# Reshaping a nanobody's contacts with a Streptomyces cupin

The nanobody covered a mixed surface on a cupin domain-containing protein from Streptomyces: largely nonpolar strands, flanked by a helix and by loops carrying charged side chains.

Target: MPYLAQPDQQQTLEWLHGGLFTILLDSQATEGQLTIGRFDVPKDEAPPFHMHTREDEVFLLLKGEALVWVGDERHELSEGGIVYLPRNLPHSYRITSERADLLLMTTPGGIEEMFRHAGRDITTPRPEGFEITKERLTEAAALRGNVLLGPPR

Starting nanobody: QVQLVESGGGLVQAGGSLRLSCAASGRTVDIFPIGWFRQAPGKEREFVAAIIWYNDSTYYADSVKGRFTISRDNAKNTVYLQMNSLKPEDTAVYYCAALWWNPQREPSVDDVKYWGQGTQVTVSS

Computed backbone of the complex, before any changes:
Amino acid sequence: MPYLAQPDQQQTLEWLHGGLFTILLDSQATEGQLTIGRFDVPKDEAPPFHMHTREDEVFLLLKGEALVWVGDERHELSEGGIVYLPRNLPHSYRITSERADLLLMTTPGGIEEMFRHAGRDITTPRPEGFEITKERLTEAAALRGNVLLGPPR
Amino acid sequence: QVQLVESGGGLVQAGGSLRLSCAASGRTVDIFPIGWFRQAPGKEREFVAAIIWYNDSTYYADSVKGRFTISRDNAKNTVYLQMNSLKPEDTAVYYCAALWWNPQREPSVDDVKYWGQGTQVTVSS
């Protein structure tokens, strides 16, 4: 089935450290084949060191600069750069520019379930003291077989 | 590169206890799961226990569950293996390992990125 969503039809979630994650292409629209989302994140944004057990992941850096760790190797990712992260291979990143704009793509789809579980829809009232705690993130990651291995790098 | 140094091995009588330590150092040492493998004479290395840095989740081979406890000291980048109720069949060289794996299955030697040099544990009857 074809799918179209203008910006005002897209769901945006508050994510780690004041970052935003917008779901551009929901896996339901692709019958589970693909998920596309977009990060708008500040300097030093970094997730835990982790790996996906169900999805292969692609990051395309639309704006900004980042460091990317794949296994125990560190790489620089520059504006316009792309990185492919196959399942069962741990990775992390850290934003080094003032802000970054990254496209996240996964095949198969479904990772948005984790983001919806742990994140906060920006159109809803923000709970006082809202925080994505380690416990909350671990619960959300477990929904999609995402293994959190170590702290942010 | 991660460096792993084991200590605490030795001779102990059956039913006794021993605590092994694995001091980890080097780049990226604080993000790898750390575990223990052992190799008895004439046998392949086998998984014993592992702990994941992020949430201290622990994993054990069936042969040691209830007798061995793995733990971590965050301040010292050190992982411990407390071995209680030791049996002669626990006699082996114990290796500290930095590894990652899919937790839905048991770790294997193929999951290990870095090995320590090993420490001998001998359990006499």

Residues are numbered sequentially along each chain, without an antibody numbering scheme. All structures were computed, and every effect on binding reflects a prediction model's judgment of the interface, not a measurement.

## The Leu149 strand and the Asp72 loop

The first candidate was T28M+Y54L+Y114V. The binder's Thr28 had grazed target Asp72 and Arg153, Tyr54 had rested against Pro48, Lys134 and Leu148 through Gly150, and Tyr114 had hydrogen-bonded to Asp72. It ranked far lower than the start. No reliable pose emerged, and no single replacement could be blamed.

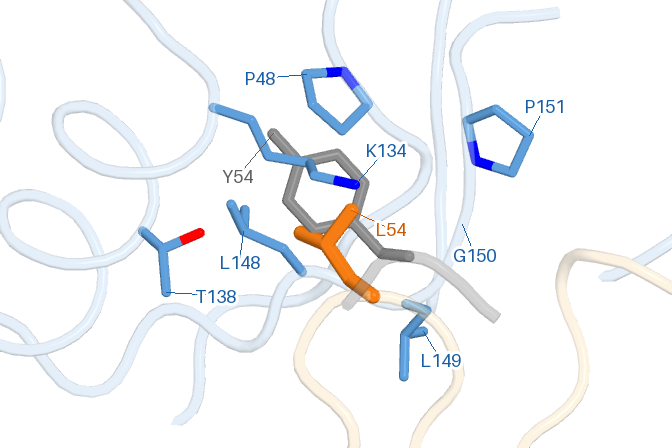
Y54L near target Lys134 and Leu148 through Pro151, with the old side chain gray, the new one orange and target residues blue. These views use one predicted model apiece and draw its polar contacts as dashes; some don't hold up in repeat predictions, and the text doesn't count them.

K113R changed a CDR3 lysine that had no steady target contact. The ranking was essentially unchanged, so the start remained the running best. Arginine formed a salt bridge with target Asp72, perhaps too exposed to water to add much.

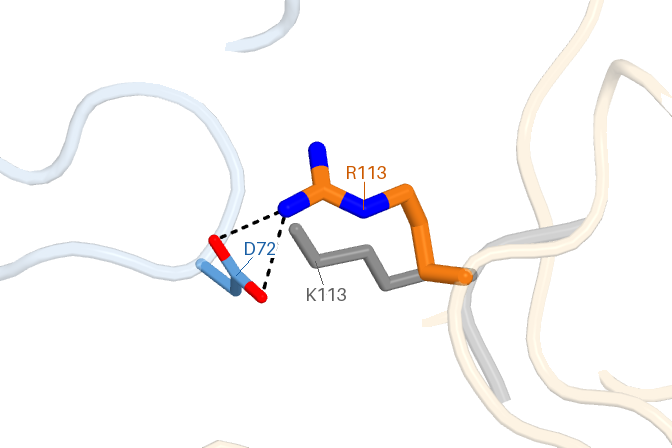
K113R beside target Asp72.

F32Y added a hydroxyl to a CDR1 ring lying against target Asp72. It outperformed the start in silico and became the running best. Tyr32 kept that contact and added a hydrogen bond to Asp72, the likely benefit, although the binder's Trp53 and Tyr54 lost backbone bonds to target Leu149.

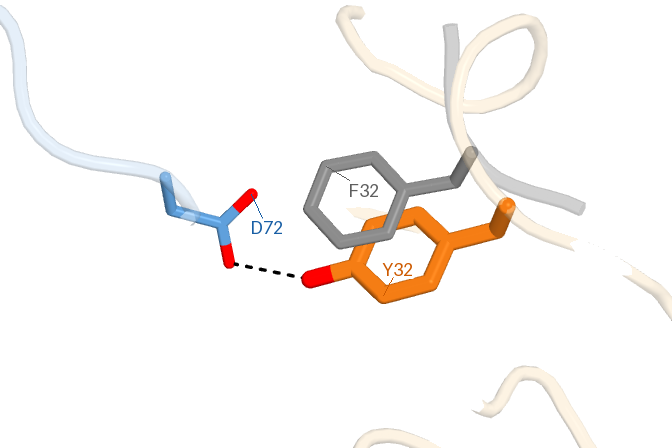
F32Y beside target Asp72.

Y54F removed the hydroxyl from the CDR2 ring, which now also reached target Pro151. The result was a large predicted loss. Phe54 gave up Pro151 but kept the other contacts and regained the Leu149 backbone bond, leaving the size of the drop unexplained.

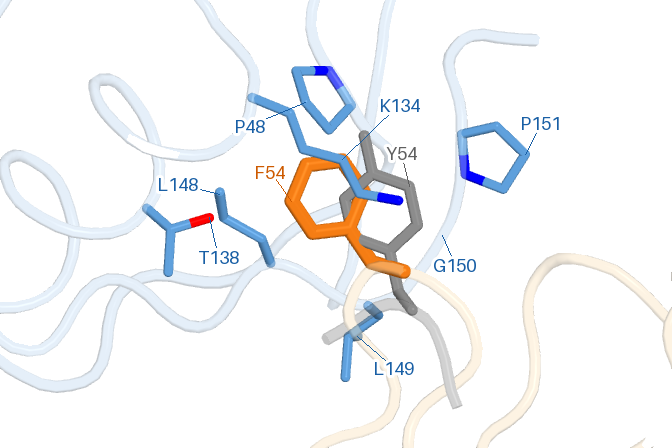
Y54F among target Pro48, Lys134 and Leu148 through Pro151.

T28S+Y32W+Y54N altered the peripheral Thr28, the Asp72 partner Tyr32 and the broadly engaged Tyr54. It ranked far below the running best. The binder adopted a different pose, with Trp32 against target Pro151 and Asn54 against Val147 and Leu148, suggesting that the original anchoring had been disrupted.

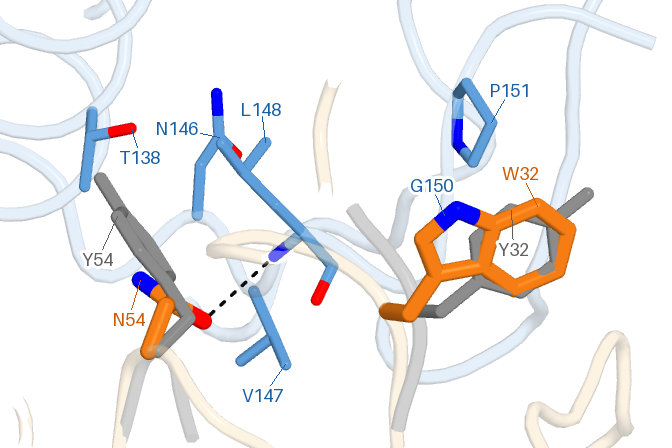
Y54N and Y32W near target Val147, Leu148 and Pro151, with the two designs superposed.

## Target Thr53, Phe49 and Asp72

N102R lengthened a CDR3 residue that sat against target Thr53. It was expected to hurt binding severely. The model could not place the binder confidently; a long, charged side chain may have fitted poorly there.

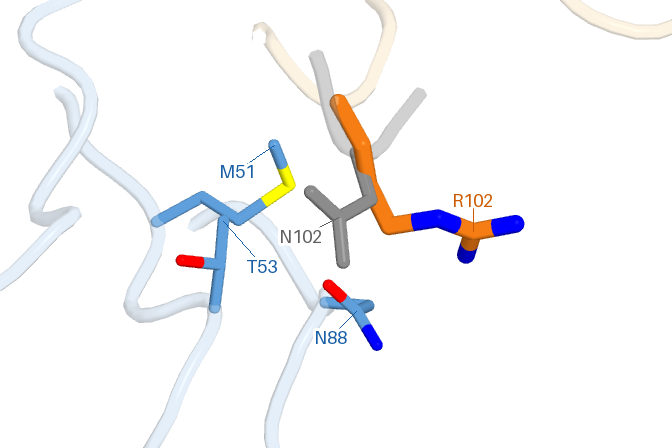
N102R near target Met51, Thr53 and Asn88.

T28A+I31S+N102G shrank Thr28 at the rim, Ile31 against target Phe49 and Arg153, and Asn102 against Thr53. This candidate underperformed badly in silico. Its pose was uncertain, possibly because too much contact surface disappeared at once.

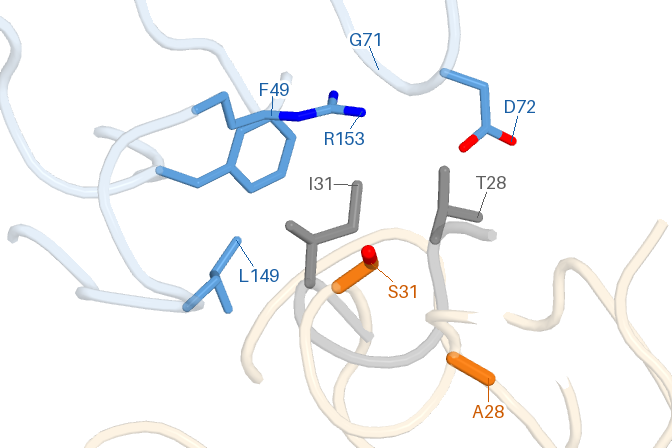
I31S and T28A near target Phe49, Asp72 and Arg153, with the two designs superposed.

Y32S kept a hydroxyl but removed the ring that met target Asp72. A steep predicted loss followed. Ser32 left Asp72 and only brushed Phe49, so it was probably too short to stand in for tyrosine.

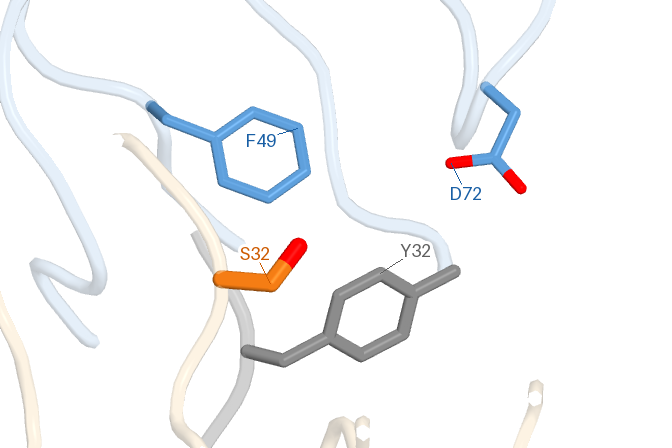
Y32S near target Phe49 and Asp72.

Y114F deleted the CDR3 hydroxyl that bonded to target Asp72. It ranked about level and was not kept. Phe114 made only a glancing contact, and Tyr32 lay less closely against Asp72. The bond from position 114 appeared dispensable.

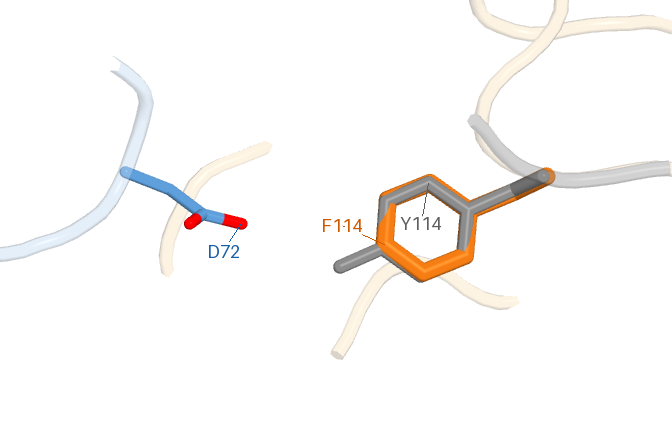
Y114F beside target Asp72.

## The target's C-terminal stretch

I31Y+Y54F+R105E changed Ile31, against target Phe49 and Arg153; Tyr54, along the Leu149 strand; and Arg105, which had no steady partner. The combination ranked higher, and all three replacements entered the running best. Tyr31 extended its reach to target Gly150 and Pro151, Phe54 retained tyrosine's contacts, and Glu105 stayed unengaged. The added surface at 31 plausibly helped, but was not isolated. Since Y54F alone had been a large predicted loss, its effect seemed to depend on its companions.

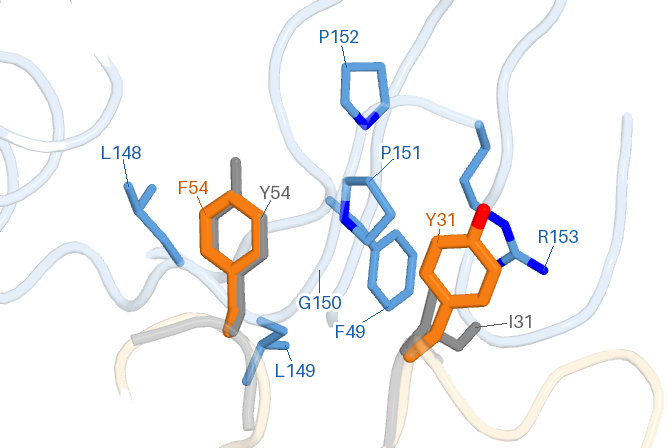
Y54F and I31Y near target Phe49 and Leu148 through Arg153.

Y31W enlarged the ring touching target Phe49, Gly150, Pro151 and Arg153. The prediction hardly moved, and Tyr31 stayed. Tryptophan reached Trp69 and Asp72 and bonded to the Pro151 backbone, while the binder's Arg27 and Thr28 gained hydrogen bonds. Why these additions brought no advantage was unclear.

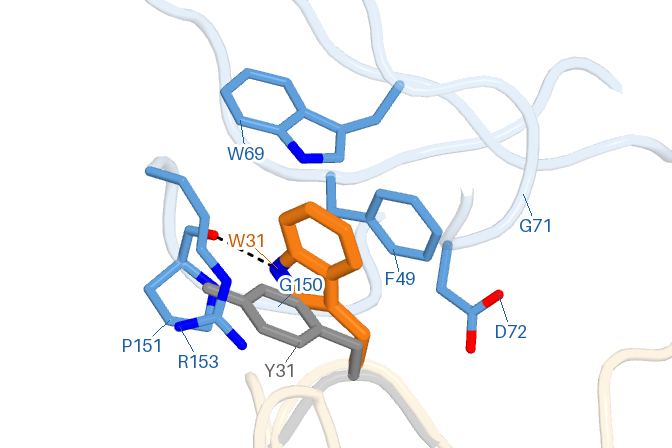
Y31W near target Phe49, Trp69, Asp72, Pro151 and Arg153.

## Target Val147, Pro90 and their surroundings

P103D replaced the CDR3 proline resting on target Val147. It ranked far lower, and no dependable pose was found. Aspartate likely suited this nonpolar spot poorly and removed proline's restraint on the loop.

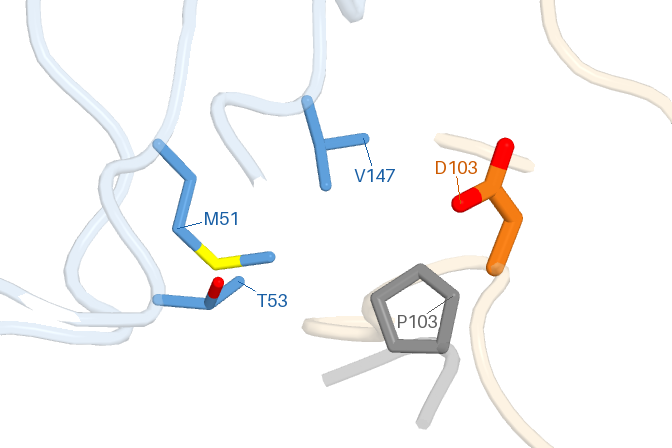
P103D near target Met51, Thr53 and Val147.

N55G+W100Y+N102D changed Asn55, which skimmed target Thr138 and Leu148; Trp100, against Phe49, Gly71 and Pro90; and Asn102, against Thr53. Together they were expected to hurt greatly. Tyr100 exchanged Gly71 for Met51 and Leu149, Asp102 loosened from Thr53, and Phe54 lost its Pro151 contact and Lys134 bond. The disturbance seemed to span both loops.

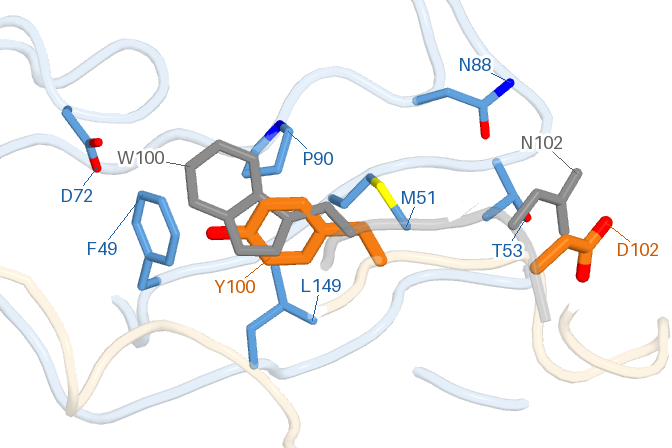
W100Y and N102D near target Phe49, Met51, Thr53, Pro90 and Leu149.

Y32K put a positive charge where tyrosine lay against and bonded to target Asp72. It underperformed by a wide margin in silico. Lys32 formed a salt bridge with Asp72, but Phe54 lost target Pro151 and Trp100 lost Phe49. The ring may have supported neighboring loops in a way flexible lysine could not.

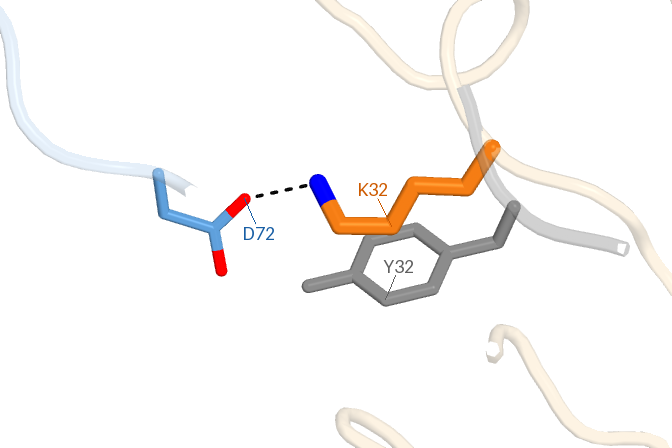
Y32K beside target Asp72.

Y32V+I52L+W100R replaced Tyr32 at target Asp72, Ile52 in light contact with Val147 through Leu149, and Trp100 at Phe49, Gly71 and Pro90. The predicted loss was large. The binder's placement became uncertain, consistent with removing both aromatic side chains, though individual effects were not separable.

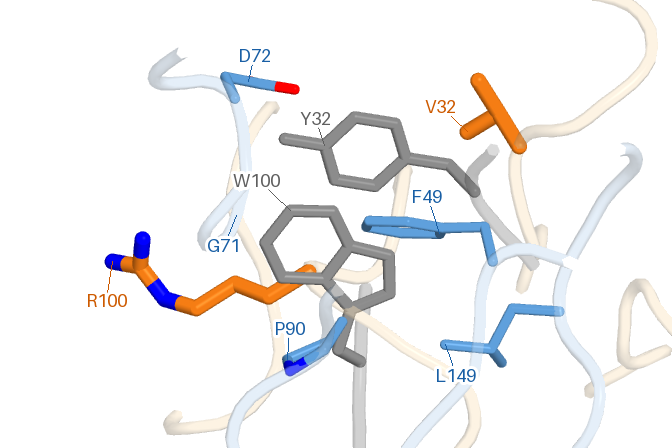
W100R and Y32V near target Phe49, Gly71, Asp72 and Pro90, with the two designs superposed.

## The Thr138 helix and the adjoining strand

Y31V+F54Y+N102Q changed Tyr31 at target Phe49 and the C-terminal stretch, Phe54 between Lys134 and the strand, and Asn102 at Thr53. It ranked much lower and gave no trustworthy pose. Tyr54 had been accommodated earlier, making the other replacements likelier suspects.

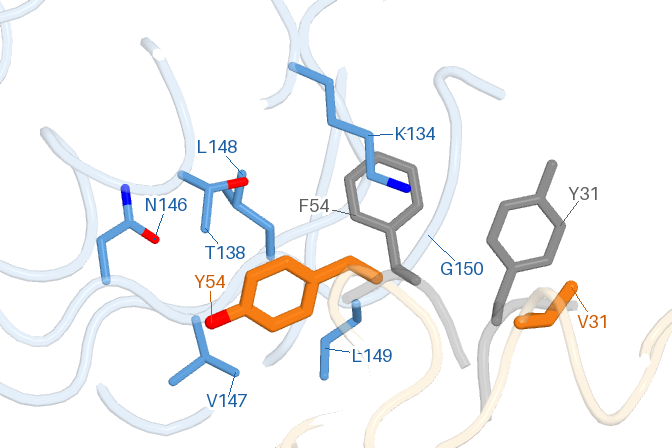
F54Y and Y31V with target Lys134, Thr138 and Val147 through Gly150, the two designs superposed.

N55V made a CDR2 residue nonpolar where it had only skimmed target Thr138 and Leu148. This predicted gain became the running best. Val55 settled against Thr138, probably because its compact, branched side chain suited threonine's methyl group.

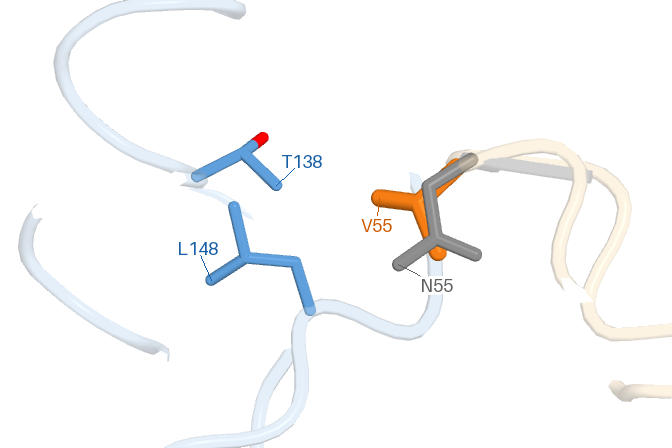
N55V near target Thr138 and Leu148.

P103Y put an aromatic ring in place of the proline on target Val147. It was expected to hurt substantially. Tyr103 still met Val147, but the binder's Asn102 shifted from target Thr53 to Asn88. Alongside P103D, this suggested that proline helped set the loop's shape.

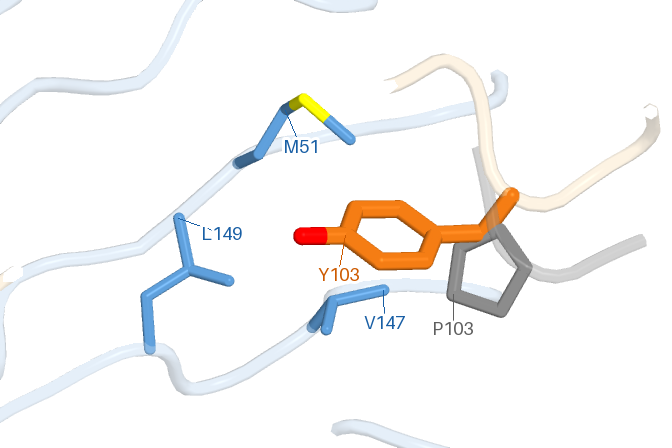
P103Y near target Met51, Val147 and Leu149.

## The whole interface

The best design overall carried I31Y+F32Y+Y54F+N55V+R105E. It ranked far higher than the start, with a confidently predicted interface.

Final nanobody: QVQLVESGGGLVQAGGSLRLSCAASGRTVDYYPIGWFRQAPGKEREFVAAIIWFVDSTYYADSVKGRFTISRDNAKNTVYLQMNSLKPEDTAVYYCAALWWNPQEEPSVDDVKYWGQGTQVTVSS

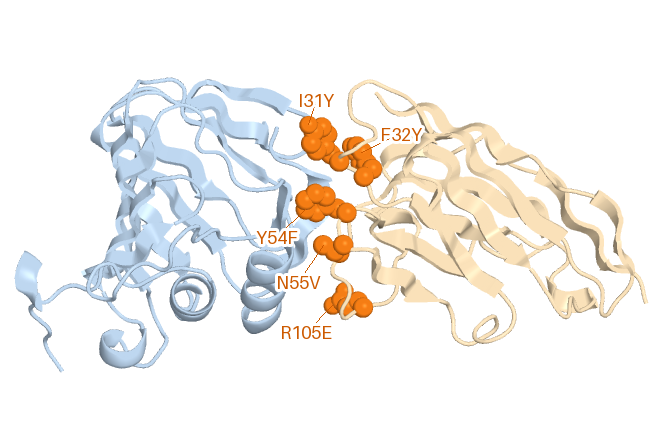
The whole final complex, with the target pale blue, the binder pale orange and side chains that differ from the start as orange spheres.

The predictions favored aromatic coverage of this surface: a large ring at binder position 31 against target Phe49, Pro151 and Arg153, and tyrosine at 32, combining bulk with a hydrogen bond to Asp72. Position 54 carried broad contact from Lys134 to the Leu149 strand, with the choice between phenylalanine and tyrosine depending on context. Valine at 55 suited Thr138.

In CDR3, the predictions favored keeping Asn102 against target Thr53 and Pro103 against Val147. Trp100, on Phe49, Gly71 and Pro90, also looked worth retaining, though it was only replaced in combinations. They argued against a small or flexible residue at 32, arginine at 102 and replacing the proline at 103. New salt bridges to Asp72 brought no predicted gain.